# Engineering a Nanobody Against a Bacterial GFA Family Protein

The target is a bacterial protein of the GFA family. The site considered here spans several strands, their neighboring loops and a short helical segment.

Target sequence: MISGTCHCKSVAFEIDKDTLSVRYCYCETCRKLSGADYSSVARVSRERFRITRGDENLLCYESRPGKNRFHCSKCFSPIYVITGNETTFLRVRLGLLDGEPKVDVTGHMWVSEKPAWRTIEDDLPIYTHEYTGDSLL

Starting nanobody: QVQLQESGGGLVQAGGSLRLSCAASGSISGRKFMTWYRQAPGKQREWVATMNINGNLSYASSVEGRFTLSRDNAKNTVYLQMNSLKPEDTAVYYCNLLNRGRFYWGQGTQVTVSS

Modelled complex:
Amino acid sequence: MISGTCHCKSVAFEIDKDTLSVRYCYCETCRKLSGADYSSVARVSRERFRITRGDENLLCYESRPGKNRFHCSKCFSPIYVITGNETTFLRVRLGLLDGEPKVDVTGHMWVSEKPAWRTIEDDLPIYTHEYTGDSLL
Amino acid sequence: QVQLQESGGGLVQAGGSLRLSCAASGSISGRKFMTWYRQAPGKQREWVATMNINGNLSYASSVEGRFTLSRDNAKNTVYLQMNSLKPEDTAVYYCNLLNRGRFYWGQGTQVTVSS
Repeated sequence: MISGTCHCKSVAFEIDKDTLSVRYCYCETCRKLSGADYSSVARVSRERFRITRGDENLLCYESRPGKNRFHCSKCFSPIYVITGNETTFLRVRLGLLDGEPKVDVTGHMWVSEKPAWRTIEDDLPIYTHEYTGDSLL
Repeated sequence: QVQLQESGGGLVQAGGSLRLSCAASGSISGRKFMTWYRQAPGKQREWVATMNINGNLSYASSVEGRFTLSRDNAKNTVYLQMNSLKPEDTAVYYCNLLNRGRFYWGQGTQVTVSS
């Protein structure tokens, strides 16, 4: 069981897994909404995820039709993302995890929008756009 | 625990209309995130429309302008008004509720559009 909290601790969640598969996304939306060079997201089966505290403290931002990004309303920590056409998974922000659970970073998405100042120095798979053909989880 | 009940499916000729209902019961937060999906034979389940927790309505491009979400908060019910129906809208339509980060599915209601 992996757990996470937002910065102010008003929102908490659990993931019924021991290890998370993680991808880095460099698209402009991910960069602007993270305030960083990229976002780190774990794809999690929807049935393995639950909000354990503070569901009433969530707000959502629809960044495009069907893509809803949930944030803590008090500290604005980004929590998770739902994409309408992805019925079996959701995406959880890695930075909210408590402790140091096992993480397997599996690749880089939207490298075509990666800022030049960021260098990829690993040998992981690189995709110019969204990797929609692989179910890695 | 949460339970969803879809209704309103049926057979209709092309160009016709149907209204689907999704009634939710159980321990539900006051802010609803409800989604309609559909699945045609031999195809993957497809997103149709969402009402998010802020009350924002969004639609897949294939249905935008023809389908309209609405709600009756007193009945805990969300509606999908489907106008100008086409044979390609034929599918089982599923209601989905997000409650406390978990997803709940209804049993589905068949919509068949004949030409």

All structures and outcomes described here are computed predictions, not experimental measurements. Residues are numbered sequentially along each chain, not by an antibody scheme.

In the starting model, the binder's CDR1 and CDR2 loops meet target Leu58, Cys60, Asn68 and Phe70, while CDR3 lies against Arg46, Ile51 and Tyr80. The framework also reaches two target loops. Each trial modifies, and is compared with, the reference: the best design so far.

## The CDR loops and the target backbone

Trial 1, N54D in CDR2, is predicted to diminish binding. Binder Asn54 rests against target Cys60 and hydrogen-bonds to its backbone, whereas aspartate only grazes it. Binder Ile53 also loses contact with target Leu58. The missing bond is a plausible cause.

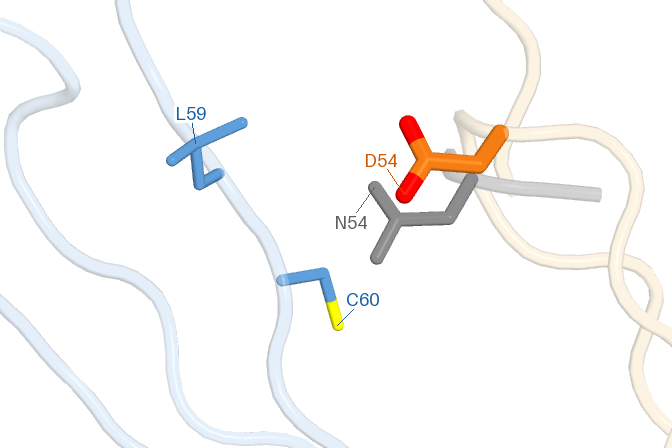
N54D beside target Leu59 and Cys60, with the old side chain gray, the new one orange and target residues blue. Each close-up shows one of several predicted models, with close polar atoms joined by dashes; the discussion ignores those that don't recur across predictions.

Trial 2 makes R100L+G101P in CDR3, and predicted affinity is far lower. Binder Arg100 contacts target Asp55 and pairs backbone to backbone with Ile51, but the variant cannot be placed reliably. Proline may distort this pairing, although the two substitutions are not separated.

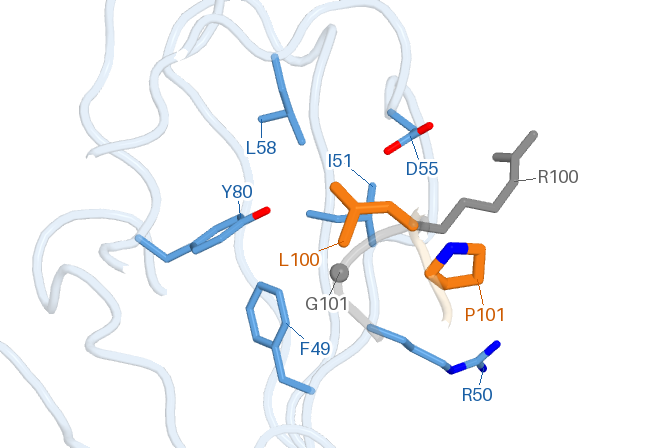
R100L+G101P with target Phe49, Arg50, Ile51, Asp55, Leu58 and Tyr80.

Trial 3, R31Y+F103W in CDR1 and CDR3, is expected to hurt. Tyrosine loses the hydrogen bond from binder Arg31 to the backbone of target Leu58, while tryptophan keeps phenylalanine's contacts with target Arg46 and Ile82. Bonds to target Ile51, Gly84 and Asn85 also disappear, suggesting a shift that either substitution could cause.

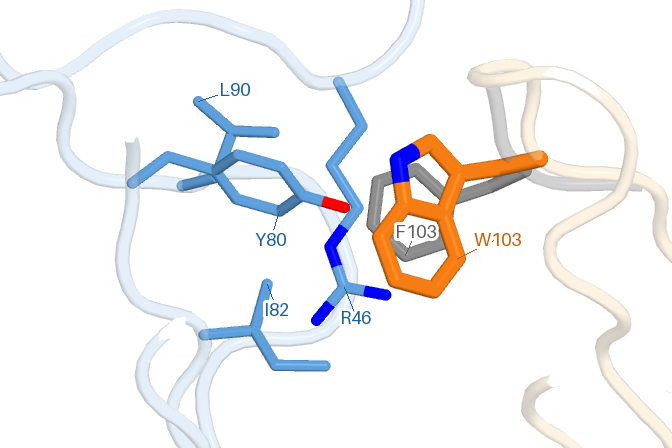
F103W among target Arg46, Tyr80, Ile82 and Leu90.

With N56S in CDR2, trial 4, predicted binding is sharply reduced. Binder Asn56 only brushes target Glu62, yet the variant has no dependable binding mode. So slight a contact does not explain the loss.

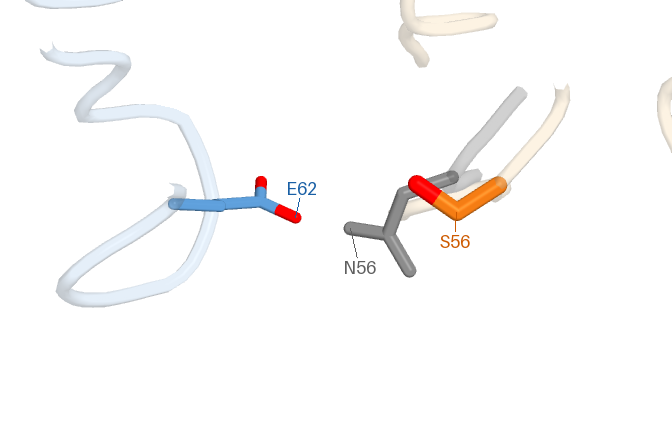
N56S near target Glu62.

Trial 5, G101L in CDR3, is predicted to be strongly deleterious. Binder Gly101 skims target residues including Phe49, Ile51 and Tyr80; with leucine, the complex becomes uncertain. The loop probably needs glycine's small size or backbone freedom.

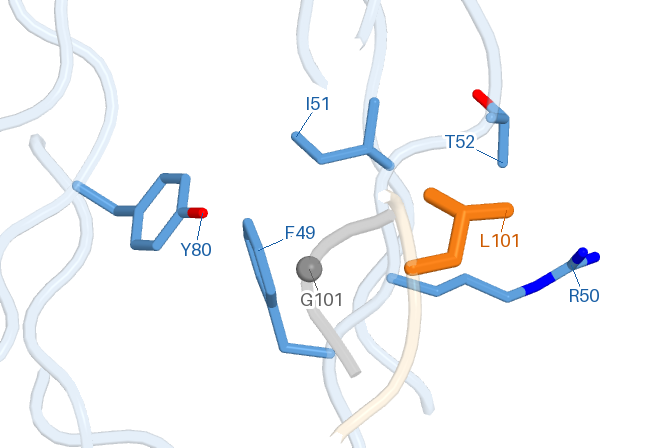
G101L laid onto the earlier design's pose, with target Phe49, Arg50, Ile51, Thr52 and Tyr80.

## The aromatic patch around target Phe70

Trial 6, L98H in CDR3, is predicted to boost binding. Leucine lies against target Phe70 and Tyr80. Histidine keeps both contacts, reaches Ile82 and hydrogen-bonds to Tyr80, so a polar ring seems to suit this hydrophobic patch bearing a hydroxyl group. The backbone of binder Arg100 gains a bond to target Asp55, while binder Trp105 leaves target Thr87. This variant becomes the reference.

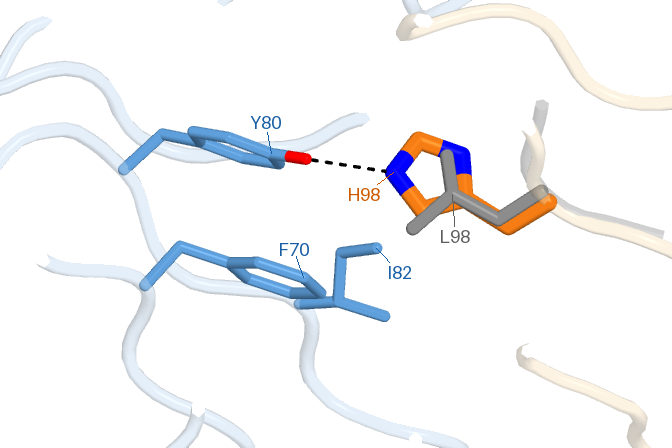
L98H with target Phe70, Tyr80 and Ile82.

Trial 7 introduces F33N in CDR1, and predicted affinity is much lower. Binder Phe33 spans target Cys60, Asn68, Phe70 and Ile82. Small, polar asparagine presumably cannot cover this surface, and no convincing complex emerges.

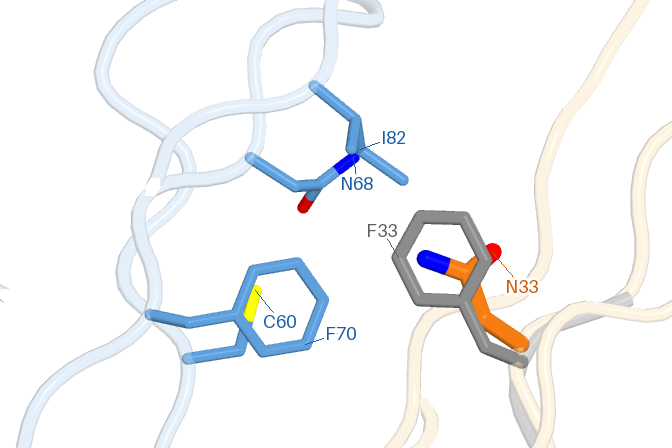
F33N with target Cys60, Asn68, Phe70 and Ile82.

## The strand carrying target Cys60 and Glu62

Trial 8, N54E, is predicted to be neutral and is not retained. Glutamate preserves both the contact with target Cys60 and the bond to its backbone, so charge alone is unlikely to explain aspartate's result. Elsewhere, CDR1 loses bonds to target Asp55 and Glu56, and binder His98 parts from target Phe70, without evident net cost.

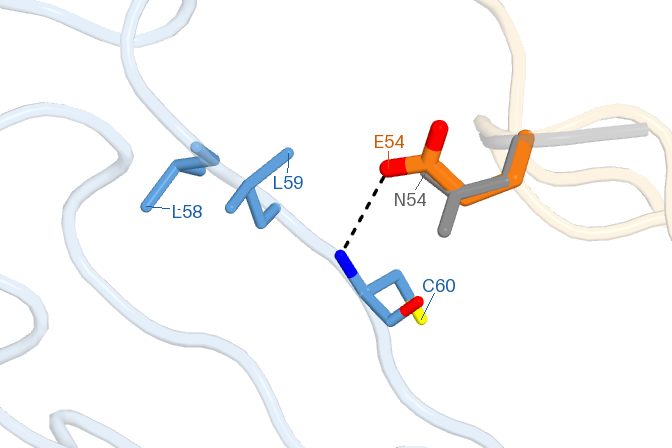
N54E beside target Leu58, Leu59 and Cys60.

Trial 9, K32L+N54E, is expected to help, and both substitutions enter the reference. Binder Glu54 again holds target Cys60, while binder Arg31 loses its bond to target Glu56. Comparison with trial 8 points to K32L, alone or together with glutamate. Neither lysine nor leucine at this CDR1 position steadily touches the target, so contacts leave the gain unexplained.

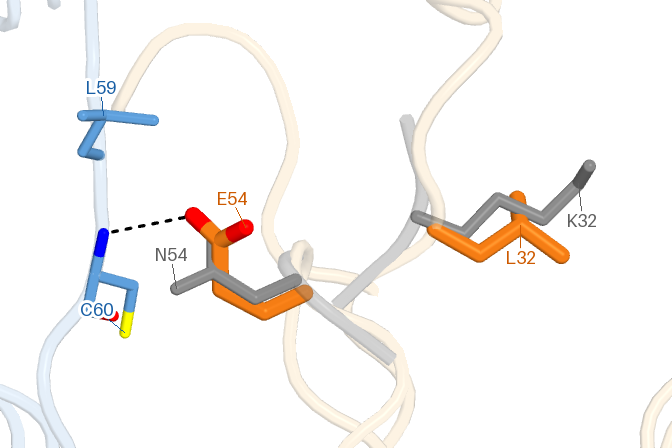
K32L+N54E with target Leu59 and Cys60.

Trial 10 repeats N56S, and predicted binding is essentially unchanged. Binder Asn56 now hydrogen-bonds to target Glu62, and serine's hydroxyl can do likewise. The contrast with trial 4 suggests that a substitution's effect depends on its background. The reference keeps asparagine.

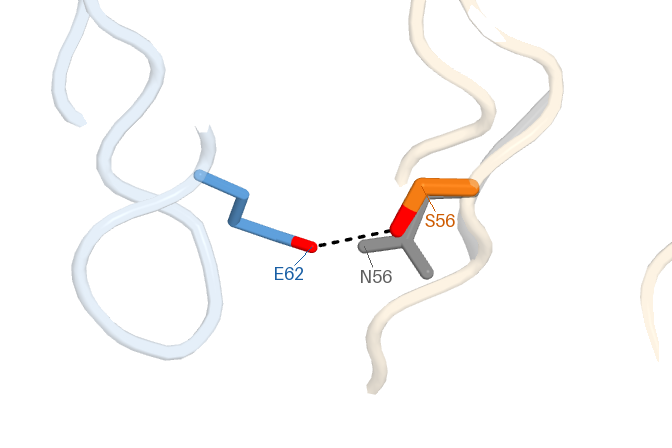
N56S beside target Glu62.

Trial 11 combines I53F+H98L in CDR2 and CDR3, leaving predicted affinity about the same. Phenylalanine retains isoleucine's contacts with target Cys60 and Phe70 but not Leu58. Leucine touches target Phe70 instead of Tyr80 and Ile82, forfeiting histidine's hydrogen bond. Binder Phe53 might offset that loss, but it is not tested alone. Neither substitution is kept.

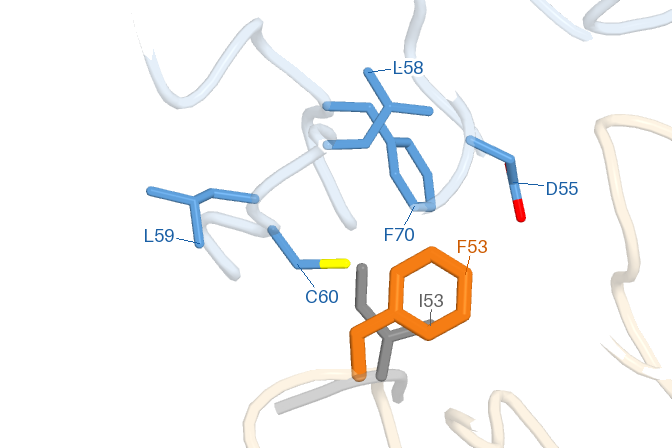
I53F with target Asp55, Leu58, Leu59, Cys60 and Phe70.

## CDR1 and CDR2 around target Asn68

Trial 12, F33V+N56H, is predicted to be deleterious. Histidine maintains the bond to target Glu62, but valine merely skims Phe70, where phenylalanine covers Asn68, Phe70 and Ile82. Binder Arg100 also loses its bond to target Asp55. Reduced packing is a likely cause, though histidine may contribute.

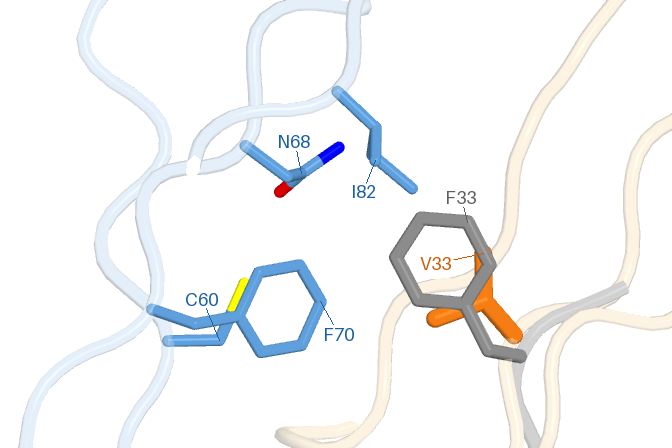
F33V with target Cys60, Asn68, Phe70 and Ile82.

In trial 13, N52S+E54L in CDR2 is predicted to diminish binding greatly. Both original residues touch target Cys60; binder Asn52 bonds to target Asn68, and binder Glu54 to the Cys60 backbone. The variant's placement is unreliable. Serine may be too short, and leucine's side chain cannot hydrogen-bond, but their shares are unknown.

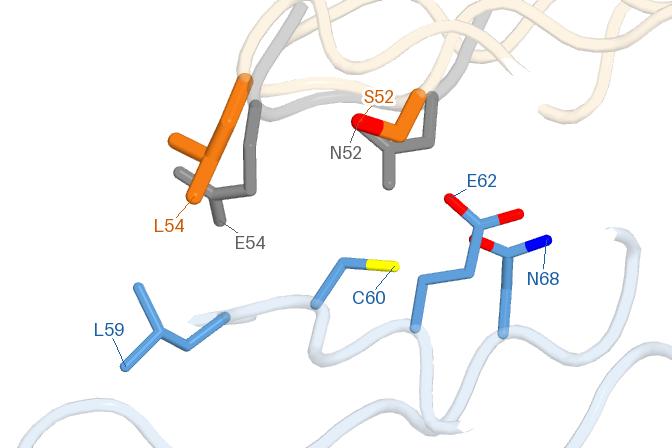
N52S+E54L with target Leu59, Cys60, Glu62 and Asn68.

Trial 14, R31S+F33I in CDR1, is expected to hurt severely. It replaces both the arginine bonded to target Leu58 and the ring covering target Phe70, leaving no trustworthy complex. Either loss could matter, although every variant lacking binder Phe33 fares worse.

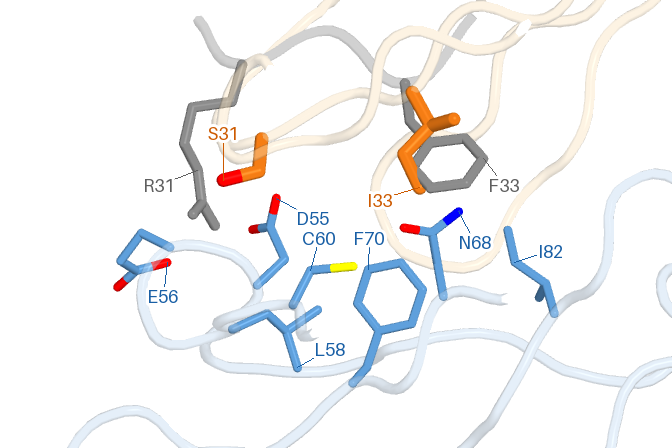
R31S+F33I with target Asp55, Glu56, Leu58, Cys60, Asn68, Phe70 and Ile82.

Trial 15 makes L57W in CDR2, and predicted binding is reduced. Leucine has only marginal contact with target Glu62, and tryptophan finds no stable partner. The contacts say little here; the bulky ring might disturb the loop.

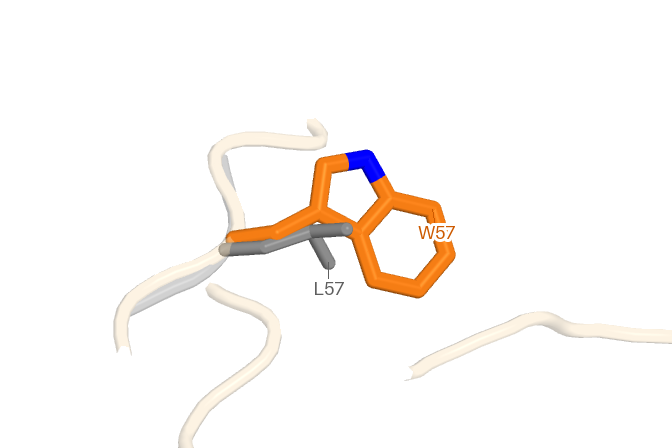
L57W, with no target residue close enough to be drawn.

## CDR3 and the strand around target Arg50

With N99Q in CDR3, trial 16, predicted affinity is higher, and the variant becomes the reference. Asparagine has no lasting target contact, and glutamine only brushes target Asp55, so the benefit appears indirect. Binder Arg31 and Arg102 gain bonds to the backbones of target Glu56 and Phe49, respectively, and the close approach of positive charges between Arg102 and target Arg50 is relieved.

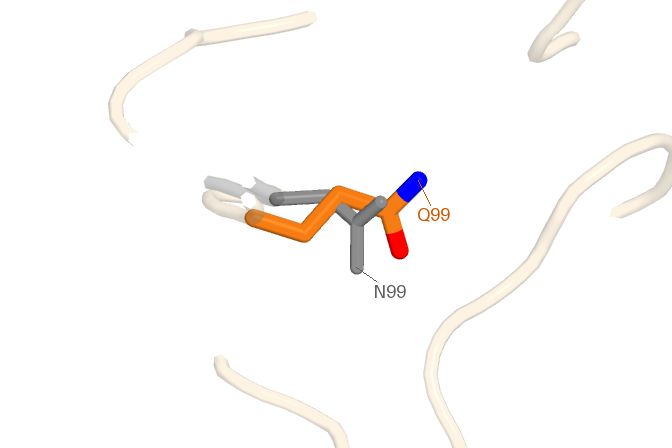
N99Q, with no target residue near enough to be shown.

Trial 17, G101D, is predicted to diminish binding steeply and is discarded. Aspartate keeps only faint contacts with target Phe49, Arg50 and Ile51, fewer than glycine makes. Although binder Tyr37 gains a bond to target Arg46, CDR3 loses bonds to target Glu47 and Asp55. As with leucine, a side chain here seems to unsettle the loop.

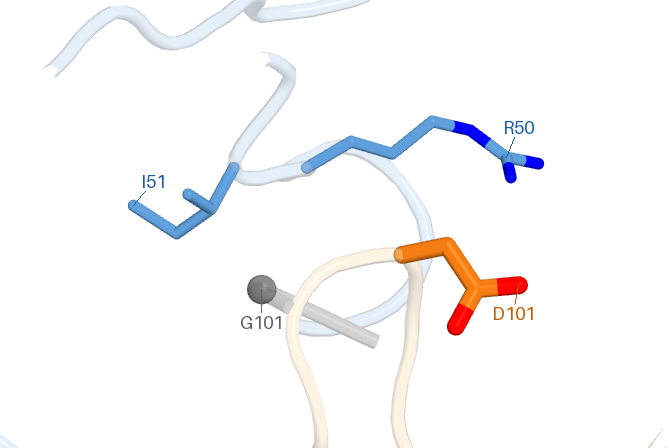
G101D beside target Arg50 and Ile51, with the old binder laid onto the new pose.

## The whole interface

The best design comes from trial 16 and carries K32L+N54E+L98H+N99Q. Its predicted binding is greatly improved over the start, and its interface is modelled with confidence.

Final nanobody: QVQLQESGGGLVQAGGSLRLSCAASGSISGRLFMTWYRQAPGKQREWVATMNIEGNLSYASSVEGRFTLSRDNAKNTVYLQMNSLKPEDTAVYYCNLHQRGRFYWGQGTQVTVSS

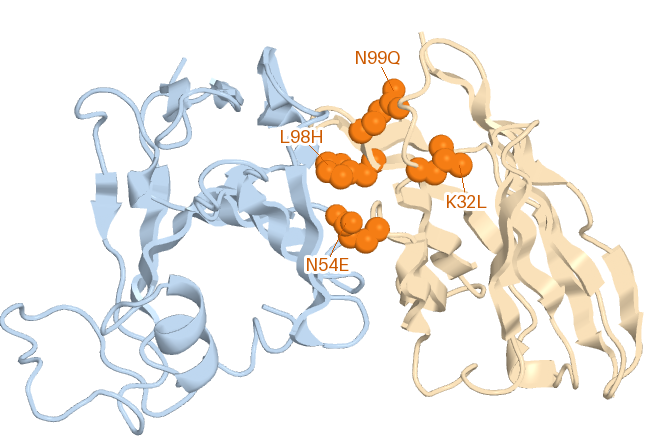
The final complex, with the target pale blue, the binder pale orange and side chains that differ from the start as orange spheres.

The predictions favor a binder that covers the target's Phe70, Tyr80 and Ile82 patch with an aromatic Phe33, a hydrophobic residue at 53, Phe103 and a hydrogen-bonding His98, though leucine at 98 is tolerated alongside Phe53. Around this patch, they favor polar partners on the binder: Arg31, Arg102 and asparagine or glutamate at 54 for the target backbone, Asn52 for target Asn68, and Ser58 for target Glu62. Glycine at binder position 101 appears to support the backbone pairing of Arg100 with target Ile51, while binder Leu32 and Gln99 seem to help indirectly. Framework Tyr37, Trp47 and Trp105 cover the target's loops but remain untested.

The predictions argue against adding a side chain at binder position 101, shrinking Phe33, or placing aspartate at 54 or tryptophan at 57. Combinations that remove Arg31 or Asn52 are also disfavored, and serine at 56 is tolerated in only one of the two backgrounds tried.